Engineer: The surface our nanobody covers is mostly helical, with hydrophobic side chains among charged ones, on a bacterial RelE/ParE family toxin from a type II toxin-antitoxin system.

The target is: MRIFKTKDFDKDASGNGVPDNALVEAARRAEAGLLDAELGKFLIKQRIARTRSGRSRGFRAIAVFRKNDLAVFVHLFGKNEKSSLSPAEEGTFREAAKIIAALPQDKIAALVAAGEWIEVEQ

The starting nanobody is: QVQLQESGGGLVQAGGSLRLSCAASGSGSSFYIMGWYRQAPGKQRELVAHSTKNGKANYADSVKGRFTISRDNAKNTVYLQMNSLKPEDTAVYYCNALITTRSGIVEEYWGQGTQVTVSS

Computed backbone of the complex, before any changes:
């Protein structure tokens, strides 16, 4: 399974000290069928474990997820933010997830080459 | 609501050239990936070329060295220069745009297509 961050997710993750190995762990749980919430076809909400602080709370993220194929982290909730989307936001993410899950490899490669997506090394 | 309008198709003899244009209109944010697909009768639609807004291009092997994709980001327009045309290039050519908005929101748009016919 390939794992990606969007550019905006990477900026937020870096600013909050969320390392790539925490995203790999969250994606492995999803691949094993351990989803924190399923928001729609190919769209999940997933807890991100703490990595540096030792504090009890982790972060929550929205990802596009297709088992045995890809995970794309697209939204990171803030530390004190309510981890829910409005109905309009949820609808927008659901439509985007359908497109993302169907992207051919040449378009994925172009997104990575342009820095719009960052592939997470495992 | 983005609309893509292709132009520049037509009939040309083998060895000739055509230039396709695709202009995007509507709520035009930065179009991230614009490009061209083609579909010949009885065949599946296939990639011809695409370009990122930074000018990084990708080509199908069958057109490398003959076709050149370019963009005018100020006009939200992508061009396909097709040289050394062959009868096998005969197809309907479709413009395609993939837009990435903030936070990984993705939208995809297709034009109506323009016919390219290459005669012997």
């Amino acid at each position: 399974m390939r794992i990606f961050k969007t550019k905006d997710f990477d900026k937020d993750a870096s600013g909050n000290g969320v390392p790539d190995n925490a995203l790999v762990e969250a994606a492995r749980r999803a691949e094993a069928g351990l989803l924190d919430a399923e928001l729609g076809k190919f769209l999940i909400k997933q807890r991100i474990a703490r990595t540096r602080s030792g504090r009890s709370r982790g972060f929550r993220a929205i990802a596009v997820f297709r088992k045995n194929d890809l995970a794309v982290f697209v939204h990171l909730f803030g530390k004190n933010e309510k981890s829910s989307l409005s109905p309009a936001e949820e609808g927008t993410f659901r439509e985007a997830a359908k497109i993302i899950a169907a992207l051919p490899q040449d378009k994925i490669a172009a997104l990575v080459a342009a820095g719009e997506w960052i592939e997470v090394e495992q | 609501q983005v609309q893509l309008q292709e132009s520049g198709g037509g009939l040309v003899q083998a060895g000739g050239s055509l230039r396709l244009s695709c202009a995007a209109s509507g709520s035009g944010s930065s179009f991230y990936i614009m490009g061209w697909y083609r579909q010949a009768p009885g065949k599946q639609r296939e990639l011809v070329a695409h370009s990122t807004k930074n000018g990084k291009a990708n080509y199908a092997d069958s057109v490398k060295g003959r076709f050149t994709i370019s963009r005018d980001n100020a006009k939200n327009t992508v061009y396909l220069q097709m040289n050394s045309l062959k009868p096998e290039d005969t197809a309907v050519y479709y413009c395609n745009a993939l837009i990435t908005t903030r936070s990984g929101i993705v939208e995809e748009y297709w034009g109506q297509g323009t016919q390219v016919t290459v005669s012997s």

Analyst: Every structure and outcome here is a computational prediction, with no assay behind it. Numbering runs sequentially along each chain, not by an antibody scheme. Each candidate mutates the parent sequence, the best binder so far.

Engineer: Do p.Ile105Leu and p.Glu107Tyr, both in CDR3, make this a better binder?

Analyst: No, a worse one is predicted. In the parent sequence, Ile105 rests against target Thr92, Phe93 and Ala96, while Glu107 grazes target Ile99. The candidate cannot be placed reliably, so its contacts offer no explanation.

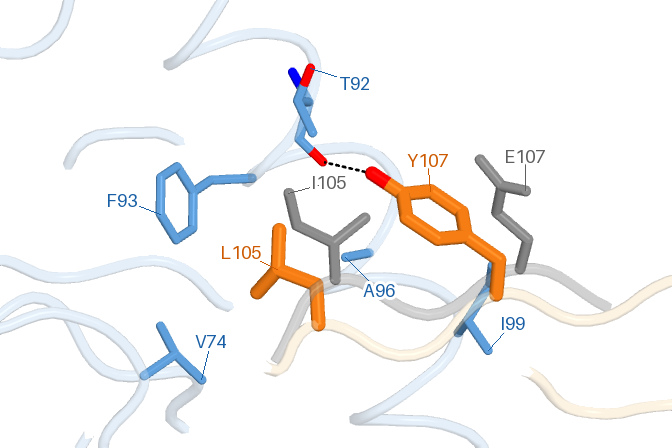
Mutations p.Ile105Leu and p.Glu107Tyr near target Phe93 and Ile99, with old side chains gray, new ones orange and target residues blue. Here and below, any dashes link polar atoms that lie close in one sampled model; the text goes by what most predictions agree on, which may be fewer bonds.

Engineer: What is your verdict on p.Ile105Leu with p.Tyr32Ala in CDR1: help, hindrance or neither?

Analyst: A predicted help, and both enter the parent sequence. Ala32 keeps contact with target Glu116 but gives up Leu111, Ala114 and a hydrogen bond to Ala110's backbone. Binder Leu105 retains isoleucine's partners and adds target Val74. Leucine branches farther from the backbone and may fit this patch better, though either mutation could account for the gain.

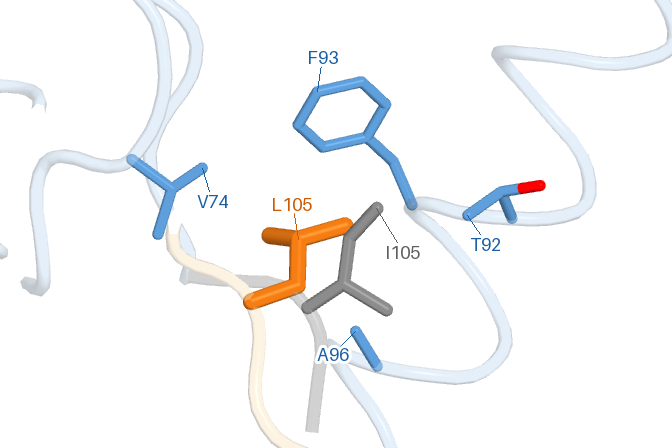
Mutation p.Ile105Leu beside target Val74, Thr92, Phe93 and Ala96.

Engineer: Do p.Leu98Phe and p.Thr100Ser in CDR3 render the binder less effective?

Analyst: Yes, far less effective, as modelled. Phe98 touches target Leu103 and Lys107 as leucine does, and binder Ser100 keeps the hydrogen bond to target Glu116. Contact with target Ala110 passes from binder Thr52 to His50. The bulkier ring may shift the binder's seating, but the contacts hardly explain so large a loss.

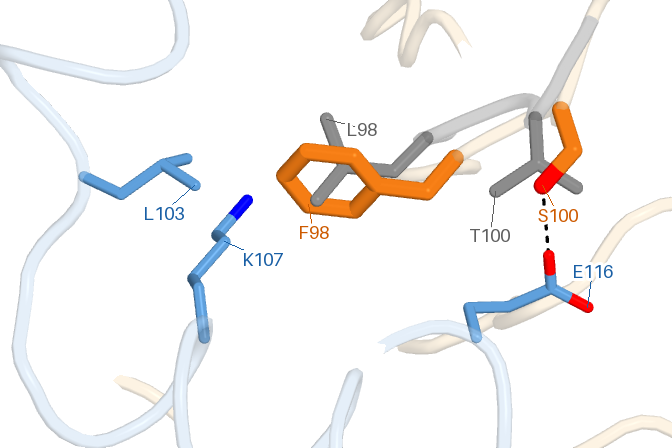
Mutations p.Leu98Phe and p.Thr100Ser with target Leu103, Lys107 and Glu116.

Engineer: Is binding gained or reduced with p.Ile33Val in CDR1 and p.Val106Ile in CDR3?

Analyst: Gained, by prediction, and both carry forward. The smaller Val33 keeps target Ala110 but releases Lys107 and Leu111. The larger binder Ile106 keeps target Ile100 and trades Ile99 for Leu111. Binder Leu98 also reaches that leucine, and framework Tyr37 gains a hydrogen bond to target Asp106. Together, the mutations may distribute hydrophobic bulk more suitably.

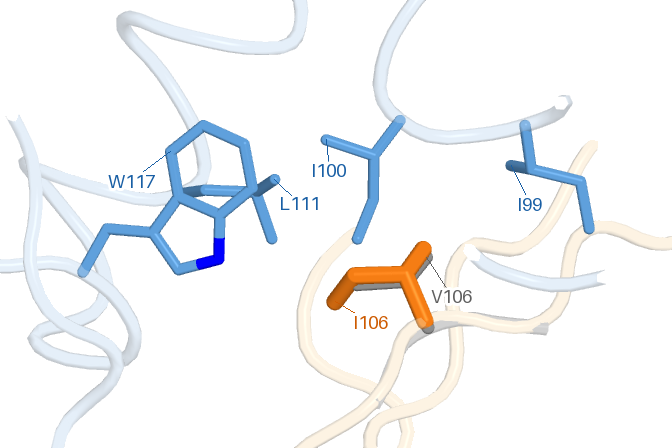
Mutation p.Val106Ile among target Ile99, Ile100, Leu111 and Trp117.

Engineer: Do p.Ala32Leu in CDR1 and p.Glu108Met in CDR3 make a better binder?

Analyst: No, a far worse one is expected, with no dependable binding arrangement. In the parent sequence, Ala32 touches target Glu116, and Glu108 forms a salt bridge with target Lys107. Uncharged methionine cannot make that bridge, and leucine may crowd its surroundings, but both explanations are inferences.

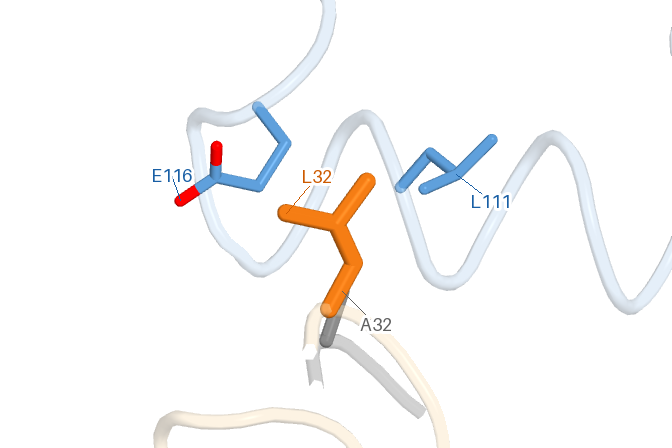
Mutation p.Ala32Leu near target Leu111 and Glu116.

Engineer: Are p.Lys56Arg in CDR2 and p.Asn96Ala in CDR3 a help, a hindrance or neither?

Analyst: A large predicted hindrance. Lys56 lies against target Ala113, which arginine only brushes. Binder Asn96 hydrogen-bonds to target Lys107, whereas alanine makes no lasting contact. Depriving that lysine of a polar partner is plausibly costly, although the two effects are not separated.

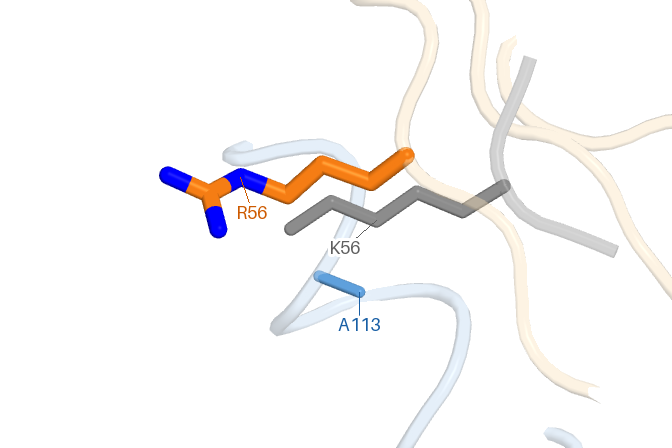
Mutation p.Lys56Arg beside target Ala113.

Engineer: Do p.Leu98Val and p.Thr100Ala leave the binder less effective?

Analyst: Yes, less effective in the prediction. Leu98 spans target Leu103, Lys107 and Leu111, while the shorter valine scarcely reaches Leu111. Binder Ala100 still touches target Glu116 but lacks the hydroxyl for threonine's hydrogen bond, and binder Leu105 loses target Val74. The trimming seems to loosen the interface.

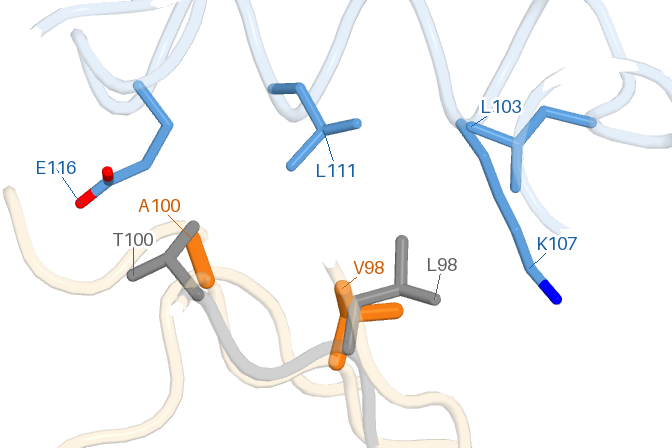
Mutations p.Leu98Val and p.Thr100Ala with target Leu103, Lys107, Leu111 and Glu116.

Engineer: Is binding gained or reduced with p.Leu105Ile and p.Glu108Asp?

Analyst: Computed binding is reduced. Asp108 preserves the salt bridge to target Lys107, but returning to isoleucine forfeits target Val74. Binder Gly104 loses its backbone hydrogen bond to target Asp8, while binder Ile106 picks up target Trp117. This is consistent with a preference for leucine at binder position 105, without isolating it.

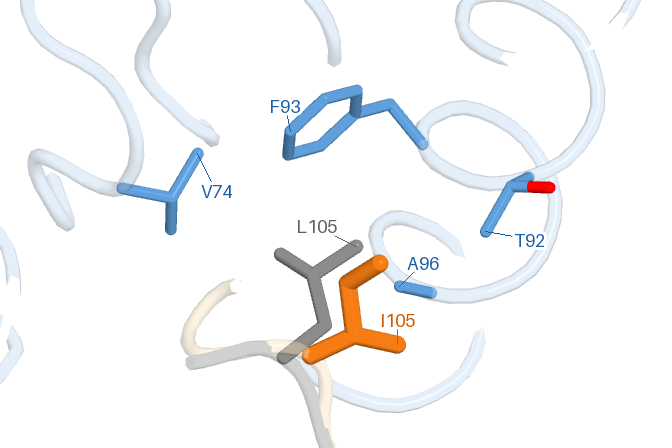
Mutation p.Leu105Ile beside target Val74, Thr92, Phe93 and Ala96.

Engineer: Is this a better binder with p.Ala32Ile and p.Glu107Ile?

Analyst: No, it is predicted to be worse. Ile32 touches only target Glu116, as alanine does, so its bulk adds no partner. Binder Ile107 loses glutamate's faint contact with target Ile99, and the bond between binder Gly104 and target Asp8 again disappears, perhaps reflecting a shift in CDR3.

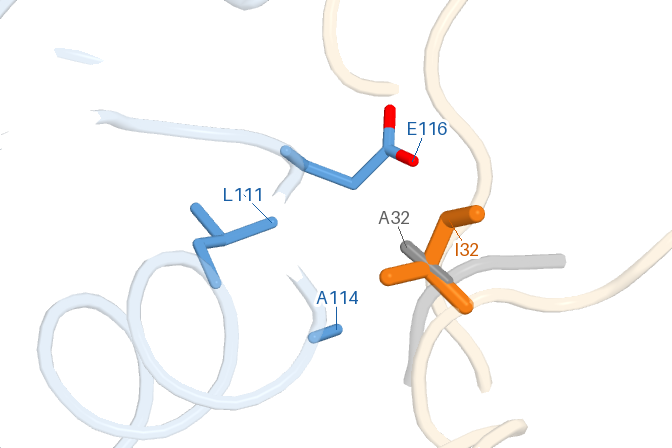
Mutation p.Ala32Ile near target Leu111, Ala114 and Glu116.

Engineer: What is your verdict on p.Thr52Pro in CDR2 together with p.Leu98Phe?

Analyst: A major hindrance to modelled binding. Thr52 covers target Ala110, Ala113 and Ala114, and proline loses Ala110. Binder Phe98 keeps target Leu103 and Lys107 but loses Leu111. Proline may constrain the loop, though phenylalanine's presence in another large loss suggests the ring fits poorly.

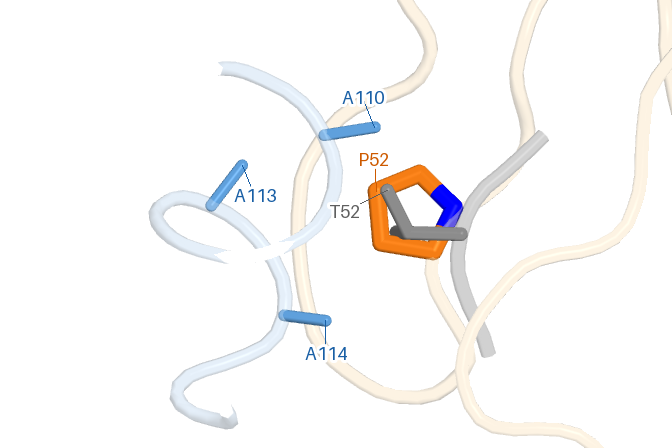
Mutation p.Thr52Pro facing target Ala110, Ala113 and Ala114.

Engineer: Do p.Asn96Gly and p.Leu98Ala render the binder less effective?

Analyst: Yes, far less effective by prediction, and its placement on the target is uncertain. The mutations remove the amide that bonds to target Lys107 and most of the side chain that meets target Leu103, Lys107 and Leu111. Both polar and hydrophobic support probably suffer.

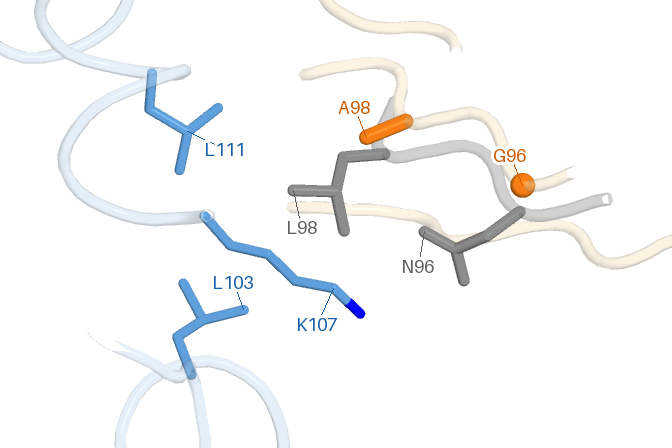
Mutations p.Asn96Gly and p.Leu98Ala near target Leu103, Lys107 and Leu111.

Engineer: Is binding gained or reduced with p.Lys56Ile in CDR2 and p.Ser103Tyr in CDR3?

Analyst: A gain is predicted, and both join the parent sequence. Ile56 keeps the contact with target Ala113 without lysine's charge. Binder Ser103 only skims target Asp8 and Val74, whereas tyrosine lies against target Glu89 and Phe93. Its broad ring may bury more surface, though isoleucine could contribute too.

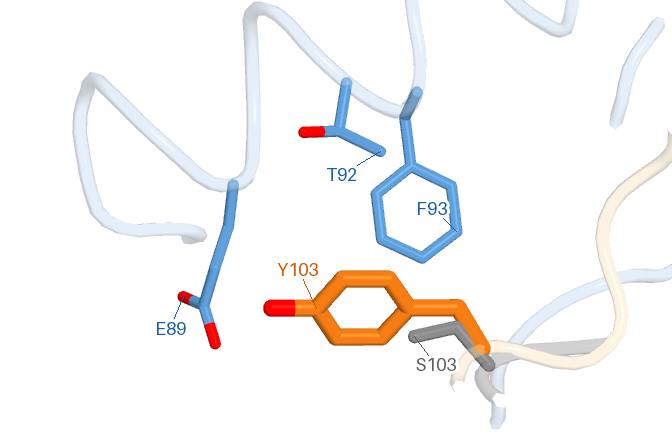
Mutation p.Ser103Tyr beside target Glu89, Thr92 and Phe93.

Engineer: Do p.Gly28Ser in CDR1 and p.Glu107Tyr make a better binder?

Analyst: No, a worse one, as computed. Binder position 28 has no stable target contact either way, and Tyr107 loses glutamate's light touch on target Ile99. The cost may be indirect: the binder gains interactions with target Glu116 and His75, but loses others with Ala110, Val74 and the Ala113 backbone.

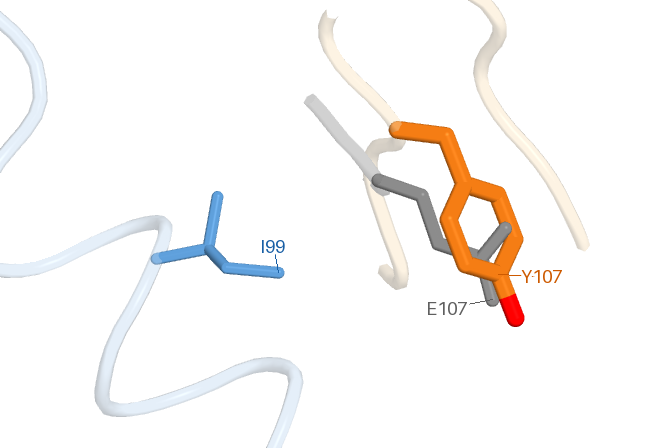
Mutation p.Glu107Tyr near target Ile99.

Engineer: And p.Glu107Tyr with p.Thr100Ser: help, hindrance or neither?

Analyst: Neither, really, in the prediction, so the parent sequence stays. Here Tyr107 hydrogen-bonds to the backbone of target Thr92 and meets Ala96 and Ile99. Binder Ser100 adds a hydrogen bond to target Glu116, which threonine now only touches. Extra contacts need not mean stronger predicted binding.

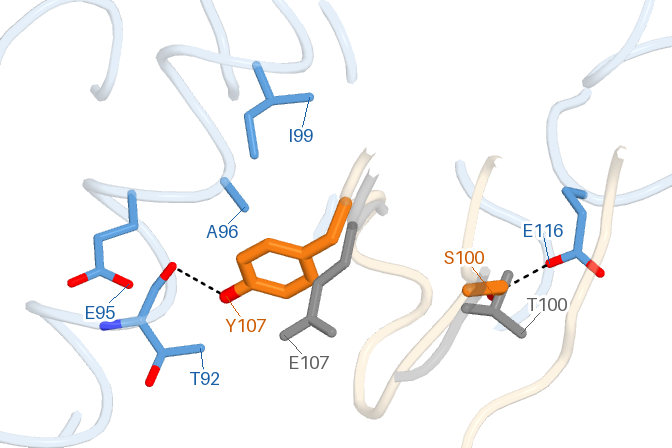
Mutations p.Glu107Tyr and p.Thr100Ser with target Thr92, Ala96, Ile99 and Glu116.

Engineer: Do p.Lys53Asp in CDR2 and p.Glu108Asp render the binder less effective?

Analyst: No, about equally effective as modelled, and neither is kept. Lys53 forms a salt bridge with target Glu116 but sits near the positive target Lys7. Aspartate removes both interactions and puts its own negative charge near Glu116, so the effects may partly cancel. Binder Asp108 maintains the bridge to target Lys107.

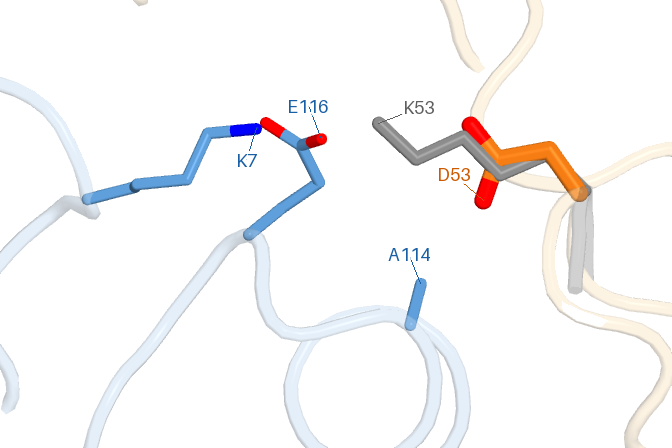
Mutation p.Lys53Asp with target Lys7, Ala114 and Glu116.

Engineer: Is binding gained or reduced with p.Val33Asp in CDR1 and p.His50Asn in CDR2?

Analyst: Predicted binding is reduced. Asp33 still meets target Ala110, but a methyl group offers a charge little compensation for lost water. Binder His50 bonds to the backbone of target Asp106 and leans on Ala110, while asparagine keeps only a glancing touch on that alanine. Contacts with target Glu116 and Thr92 also drop away elsewhere. Either mutation could be responsible.

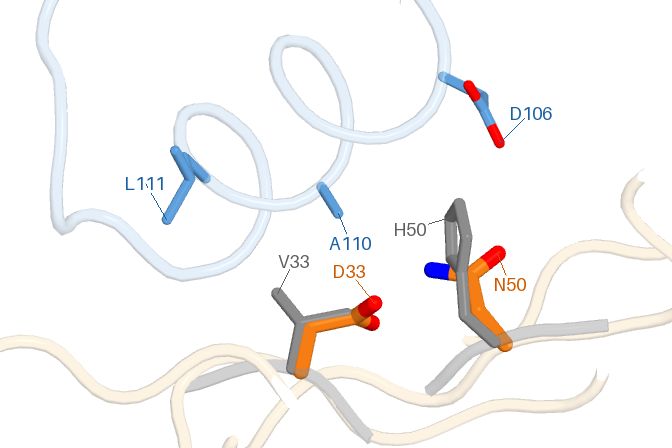
Mutations p.Val33Asp and p.His50Asn near target Asp106, Ala110 and Leu111.

Engineer: Which candidate is best overall?

Analyst: The one carrying p.Tyr32Ala, p.Ile33Val, p.Lys56Ile, p.Ser103Tyr, p.Ile105Leu and p.Val106Ile. It is predicted to bind far better than the starting nanobody, with a confidently modelled interface.

Its sequence is: QVQLQESGGGLVQAGGSLRLSCAASGSGSSFAVMGWYRQAPGKQRELVAHSTKNGIANYADSVKGRFTISRDNAKNTVYLQMNSLKPEDTAVYYCNALITTRYGLIEEYWGQGTQVTVSS

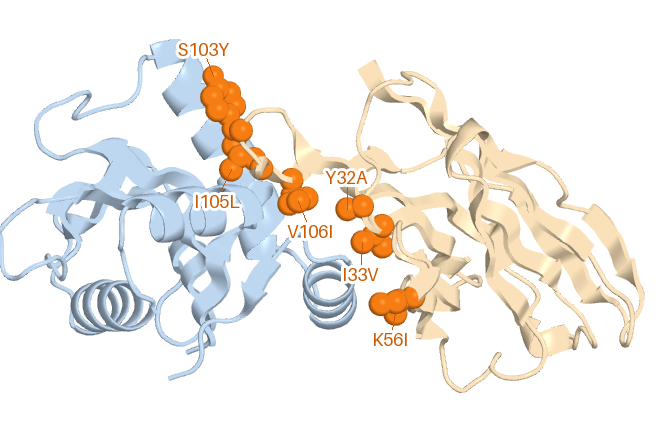
The whole final complex, with the target pale blue, the binder pale orange and side chains that differ from the start as orange spheres.

Engineer: What does this target want from a binder?

Analyst: The predictions favor surrounding target Lys107 with binder Asn96 for a hydrogen bond, an acid at 108 for a salt bridge, and Leu98 for a medium-sized hydrophobic contact. They favor binder Tyr103 and Leu105 around target Phe93, and binder Ile106 against target Ile100 and Leu111.

Along the target stretch from Ala110 to Glu116, they favor compact binder Ala32 and Val33, with Thr52 and Ile56 covering target alanines. Binder Tyr37 and His50 supply hydrogen bonds to target Asp106.

They disfavor enlarging or shrinking binder Leu98, removing the polar partners of target Lys107, and placing bulk at binder position 32 or an acid at 33. Because the mutations come in pairs, each single-position preference remains an inference.